Minibinder mutants against a 4-carboxymuconolactone decarboxylase

The binder covers a mostly helical surface near the C-terminus of its target, a 4-carboxymuconolactone decarboxylase from Paenibacillaceae. This surface carries methionines, phenylalanines and other nonpolar side chains, along with several acidic residues, and continues into the chain's terminal loop.

Target sequence: METNRYNKGLEVLQQMVSEETLDATVKKMEKFSPDMAKLIVEFPYGSLYSRPGLDLKQRSLLTIGAMIASGAAAQLDFHIKGALNVGLTPNEIVEAVMHCVSYAGFPKTLDAMFVVMNVFDEQGITYEEA

Starting sequence of the 66-residue minibinder: SSEDNVDLEALSEEQKLGALERIFKKKGGPYAKLLMRLIADATPDQLVMLLEYFRERGVVIKDFLN

Predicted structure:
Amino acid sequence: METNRYNKGLEVLQQMVSEETLDATVKKMEKFSPDMAKLIVEFPYGSLYSRPGLDLKQRSLLTIGAMIASGAAAQLDFHIKGALNVGLTPNEIVEAVMHCVSYAGFPKTLDAMFVVMNVFDEQGITYEEA
Amino acid sequence: SSEDNVDLEALSEEQKLGALERIFKKKGGPYAKLLMRLIADATPDQLVMLLEYFRERGVVIKDFLN
């Protein structure tokens, strides 16, 4: 049962991040605290992201909004990369961040927008406004 | 910063928008137009908040006033 949930979490994560990103994020934590790494794979990804009712694109948008509103910009890089990998377009990601201004305010939204810009630059994505 | 004593509330709306546009061009590169659209309907108080956001992050607002 725990093995099944962990494996489901890995399957989700493999759709959201490259092997390189997965190694840099999850396995680095695994070396430091195997129990915490297991918990992070199993619960958010194995128990919640894997649920029916919302697809990975919808869940990625929801996660991005929650991270912006809580001010968790440090983790946003990971989730912007994940959003691209599950098929959200650069325009959709930018629109999601802009949408948060009304609820998170300008400072948190600008912090998030600069994270988006850095991720797009790193991945060679040229954003063009529609 | 002690060098950036600009009274942001005393700036005209044109000065606030102009400074923000120049900051966005420097900080946002190809995203400058998008960032200007984001603030197109911002209130005077929101424009001050935006300038303060940049000042808190080390931008010397005086350098972006014309």

All structures and outcomes here are computed predictions, and none has been measured in an experiment. Each mutant is compared with its parent, the best design up to that point. Mutations are always in the binder, and residues numbered 94 or higher belong to the target.

1. Judge the M49F mutant: does binding to the target drop? Prediction: Yes, it drops. In the parent, Met49 of binder helix 3 rests against the target's Pro107. The mutant cannot be placed reliably on the target, so its contacts are unknown, but a rigid aromatic ring may be too bulky beside the proline. The parent is kept.

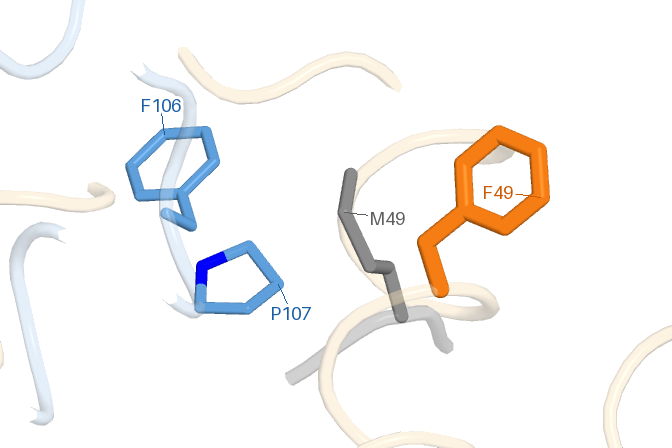
M49F, with the old side chain in gray, the new one in orange, and target Phe106 and Pro107 in blue. The close-ups each come from a single predicted structure, whose polar contacts are dashed; a bond that most other predictions lack is treated as absent in the text.

2. What does Y53I+R57Y do to binding? Prediction: It impairs binding severely. On helix 3, the parent's Tyr53 lies against target Pro107 and Leu110 and hydrogen-bonds to Asp111, while Arg57 forms a salt bridge with that same aspartate. The mutant's arrangement is uncertain. Removing both the hydroxyl at 53 and the charge at 57 plausibly leaves Asp111 poorly partnered, though neither mutation can be blamed alone. Both are discarded.

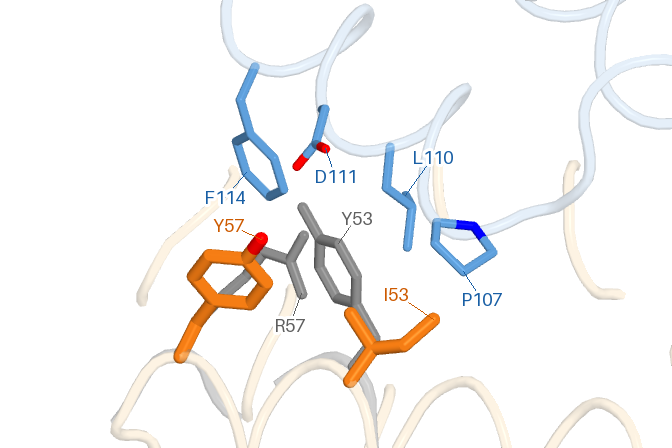
Y53I+R57Y laid onto the parent's pose, with target Pro107, Leu110, Asp111 and Phe114.

3. Tighter or looser binding after Q46L? Prediction: Looser. Gln46, on binder helix 3, touches the ring of target Phe106. Leucine might seem a natural partner for an aromatic ring, yet no dependable complex emerges, and the parent's contacts do not explain the loss. Glutamine stays.

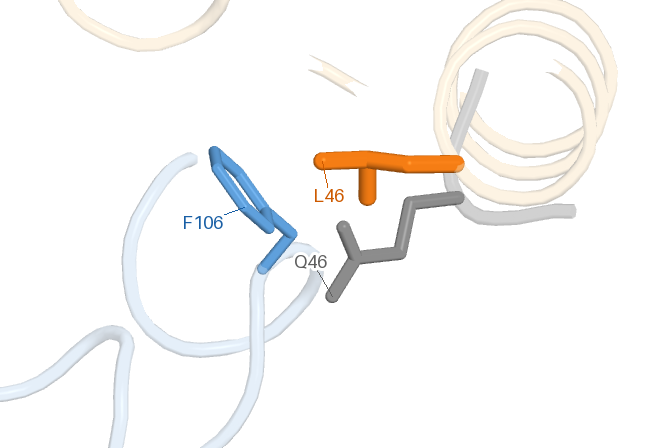
Q46L, shown with target Phe106.

4. Is L50F harmful or helpful to the complex? Prediction: Harmful. Leu50 of helix 3 sits against target Phe106 and Leu110. Phenylalanine preserves the nonpolar character, so its greater size and flat shape are the likely trouble, although there is no trustworthy model of the mutant to confirm crowding. The parent stands.

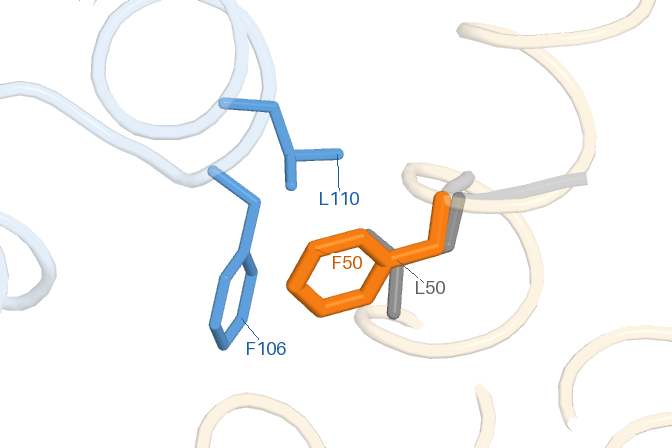
L50F, shown with target Phe106 and Leu110.

5. With L50K, is binding tightened or loosened? Prediction: Greatly loosened, by the look of it. The same leucine now gives way to a charged residue, whose position is unresolved. Burying lysine against target Phe106 and Leu110 would strip water from its charge without supplying a partner, which may be why it costs more than phenylalanine does. It is not carried forward.

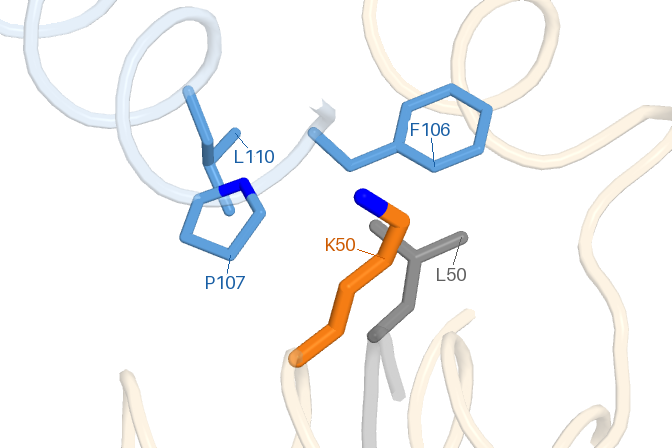
L50K, with target Phe106, Pro107 and Leu110.

6. Judge the L35I+L38F mutant: does binding drop? Prediction: Yes, it drops sharply. Both leucines belong to binder helix 2, where Leu35 meets target Met117 and Leu38 meets Met98 and Val101. No convincing bound structure is found for the mutant. Branching nearer the backbone at 35, extra bulk at 38, or both could spoil a close nonpolar fit. Both leucines remain.

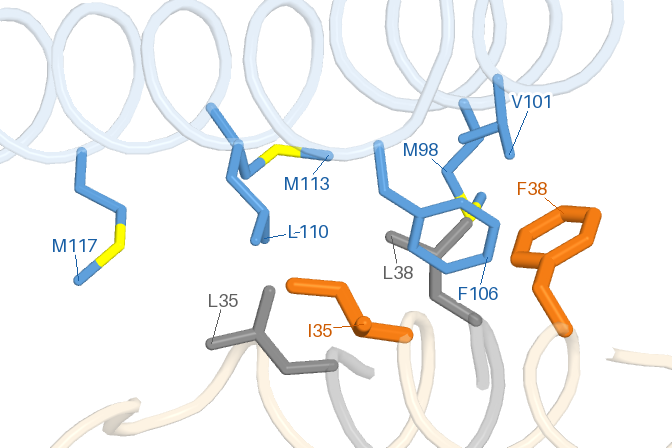
L35I+L38F, with target Met98, Val101, Phe106, Leu110, Met113 and Met117.

7. What does R37V do to binding? Prediction: It impairs binding. Arg37 reaches from helix 2 to Glu129 in the target's terminal loop, lying against it and forming a salt bridge. Where valine would sit is unclear, but it has neither the length nor the charge for that pairing, which probably accounts for the loss. Arginine is retained.

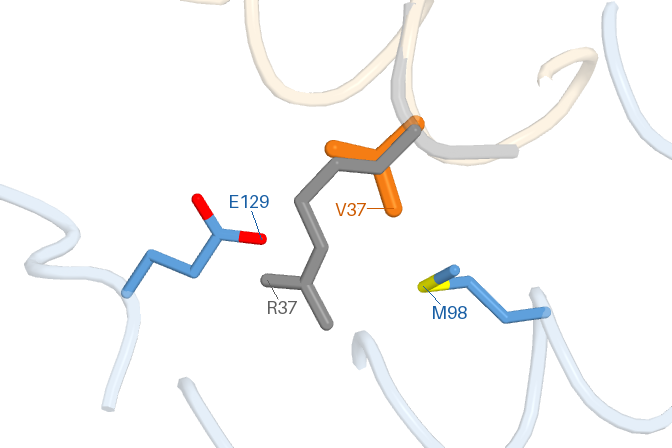
R37V, shown with target Met98 and Glu129.

8. Tighter or looser binding after F54I? Prediction: Looser. The parent's Phe54, on helix 3, contacts target Leu110 and Phe114. Isoleucine is also nonpolar but is shorter and has no ring, so it may cover this patch less well. The mutant's geometry is too uncertain to check this, and the parent is unchanged.

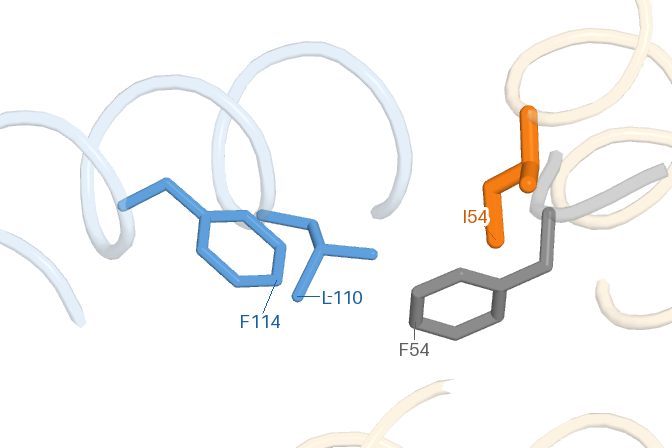
F54I, shown with target Leu110 and Phe114.

9. Is Y31T harmful or helpful to the complex? Prediction: Very harmful. From the loop between binder helices 1 and 2, Tyr31 spreads across target Met117, Phe120 and Tyr127. The mutant has no well-defined placement, but a small threonine could hardly span those side chains, suggesting that the ring serves as an anchor. Tyrosine stays.

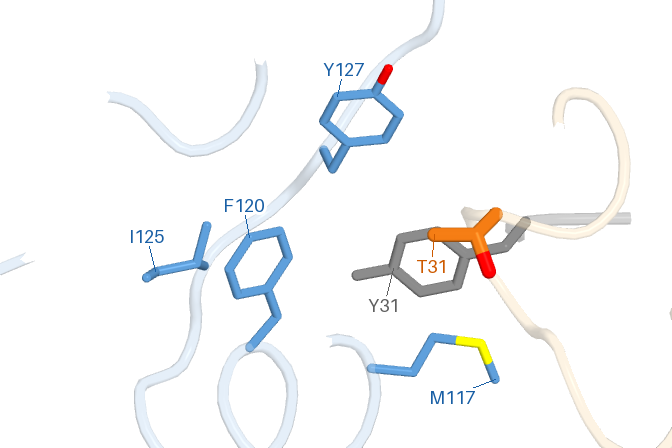
Y31T, with target Met117, Phe120, Ile125 and Tyr127.

10. With Y53R, is binding tightened or loosened? Prediction: Loosened, it appears. The binder's Tyr53 offers a ring to target Pro107 and Leu110 and a hydrogen bond to Asp111. Arginine could in principle pair with the aspartate, but no reliable structure shows this. A reasonable inference is that charge cannot replace the ring's fit. The mutation is set aside.

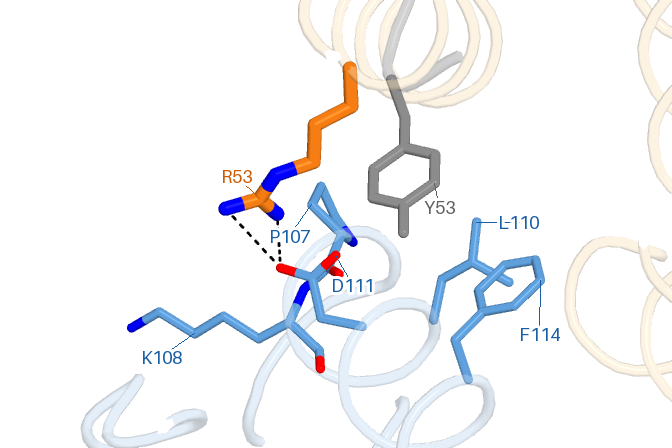
Y53R, with target Pro107, Lys108, Leu110, Asp111 and Phe114.

11. Judge the M49I mutant: does binding drop? Prediction: No, it climbs. Isoleucine on helix 3 touches target Pro107 just as methionine does, and the binder's nearby Tyr53 gains a contact with target Phe114. Given the result with phenylalanine, this spot seems to suit a compact aliphatic side chain, which also has less flexibility to lose than methionine. This mutant becomes the parent.

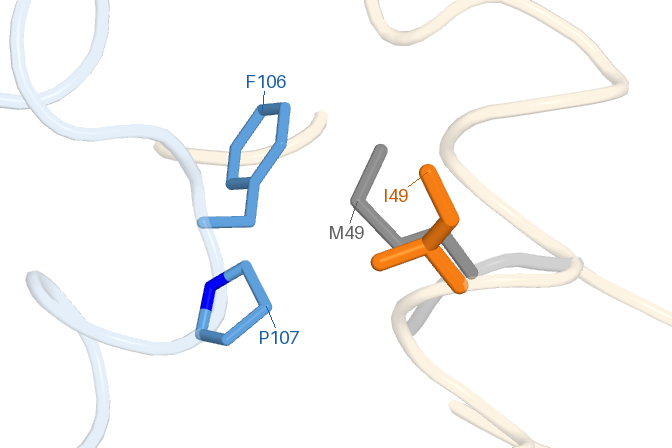
M49I, shown with target Phe106 and Pro107.

12. What does G28A do to binding? Prediction: It enhances binding. Gly28, in binder helix 1, only grazes target Met117, whereas alanine's methyl group settles against it. The neighboring Lys27 also picks up contact with target Phe114. Filling a small gap probably helps, and alanine's greater preference for helices may contribute. G28A joins M49I in the parent.

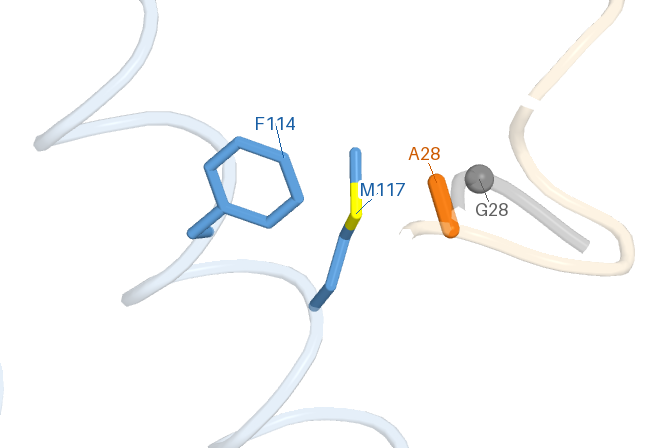
G28A, shown with target Phe114 and Met117.

13. Tighter or looser binding after P30K? Prediction: Tighter. Pro30, in the loop after helix 1, has no lasting contact with the target, but lysine there forms a salt bridge with Asp121. Elsewhere, binder Tyr31 comes against Asp121, Leu34 gains a backbone hydrogen bond to Glu129, and Arg37 pairs with Glu95. The benefit may come from both the new charge pair and a loop freed to adjust. P30K is carried forward.

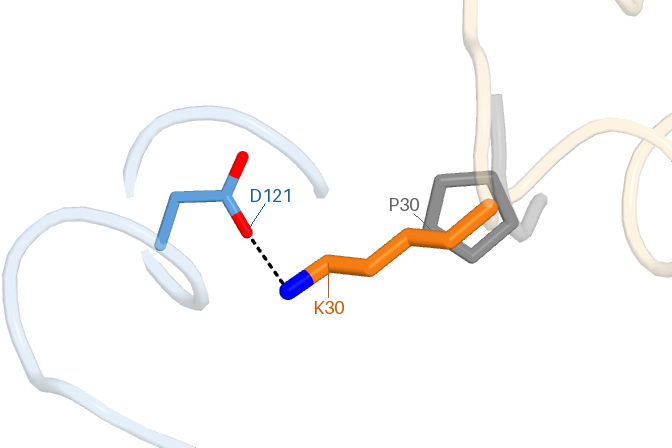
P30K, shown with target Asp121.

14. Is R37K+F54A harmful or helpful to the complex? Prediction: Harmful. In the current parent, Arg37 pairs with target Glu95, leans on Met98 and hydrogen-bonds to Tyr127. Lysine trades these for contact and a salt bridge with Glu129. Binder Phe54 touches Leu110, whereas alanine makes no consistent contact. Binder Ala28 and Leu35 gain contact with target Phe114, apparently without making up the difference. Either mutation could be responsible, and neither is kept.

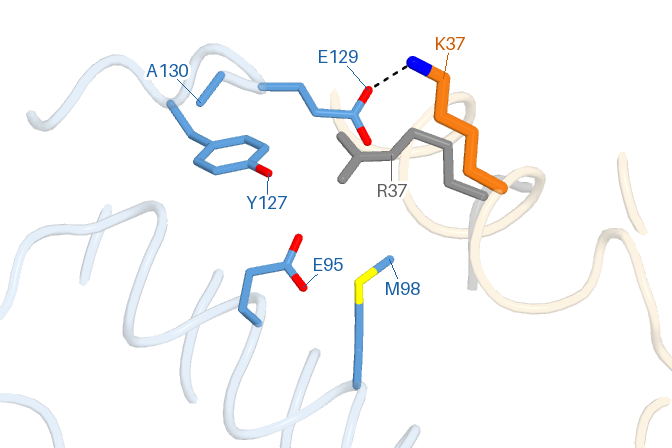
R37K, with target Glu95, Met98, Tyr127, Glu129 and Ala130.

15. With L34W+R37I, is binding tightened or loosened? Prediction: Loosened a great deal, by the look of it. On helix 2, tryptophan keeps Leu34's contacts with target Val94, Met113 and Tyr127 and adds Val116 and Met117, but the backbone hydrogen bond to Glu129 disappears. Ile37 merely rests against Glu129, giving up arginine's links to Glu95, Met98 and Tyr127. Binder Leu38 gains target Met113, while Phe54 loses Leu110. Lost polar bonds or an oversized tryptophan may outweigh the added nonpolar contact. The parent is retained.

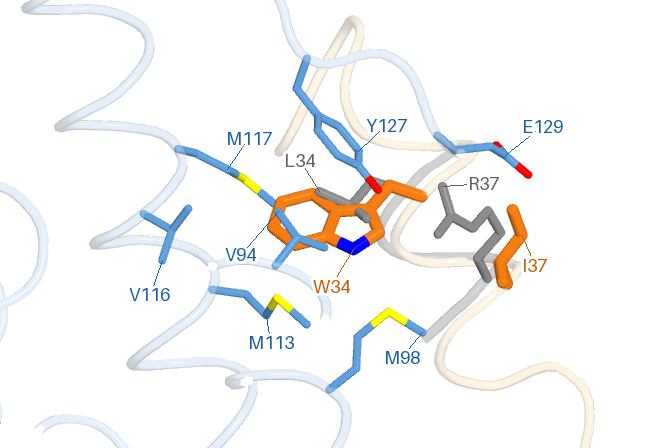
L34W+R37I, with target Val94, Met98, Met113, Val116, Met117, Tyr127 and Glu129.

16. Judge the K27E+L50V mutant: does binding drop? Prediction: No, it climbs. Position 27 in helix 1 only brushes target Phe114 in this comparison, whether it holds lysine or glutamate. Val50 preserves leucine's contacts with target Phe106 and Leu110, and binder Phe54 loses touch with Leu110. These contacts do not explain the gain, and neither mutation can take the credit alone, although a smaller nonpolar residue is evidently tolerated at 50. Both are carried forward.

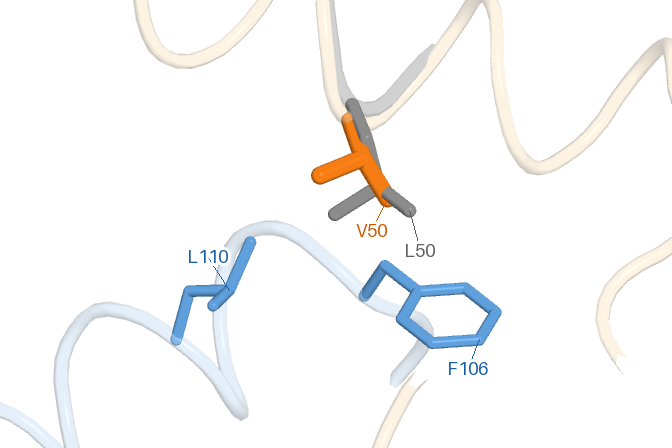
L50V, shown with target Phe106 and Leu110.

The best design overall carries K27E+G28A+P30K+M49I+L50V and is predicted to bind far better than the starting design, with a confidently modelled interface.

Final sequence: SSEDNVDLEALSEEQKLGALERIFKKEAGKYAKLLMRLIADATPDQLVIVLEYFRERGVVIKDFLN

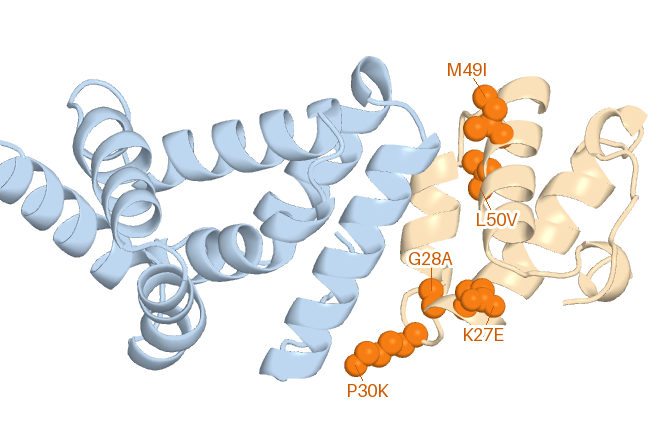
The whole final complex, with the target in pale blue, the binder in pale orange, and side chains that differ from the start as orange spheres.

The predictions favor a binder that fits the target's nonpolar surface closely. Around target Phe106, Pro107 and Leu110, that means compact aliphatic side chains such as Ile49 and Val50, with glutamine preferred to leucine at 46. Leucines at binder positions 34, 35 and 38 cover target Val94, Met98, Val101, Met113 and Met117, and a small alanine at 28 adds to the contact with Met117. Aromatic rings are favored at binder Tyr31, Tyr53 and Phe54, which in the final model meet target Met117, Pro107 and Phe114, respectively.

The predictions also favor polar partners for the target's acidic residues: binder Lys30 and Tyr31 for Asp121, Tyr53 and Arg57 for Asp111, and a long arginine at 37 within reach of Glu95 and Glu129. They argue against aromatic bulk at 49 or 50, lysine at 50, a short nonpolar residue at 37, and removing the rings at 31, 53 or 54. Enlarging Leu34 or Leu38 also looks risky, although that evidence comes only from paired mutations.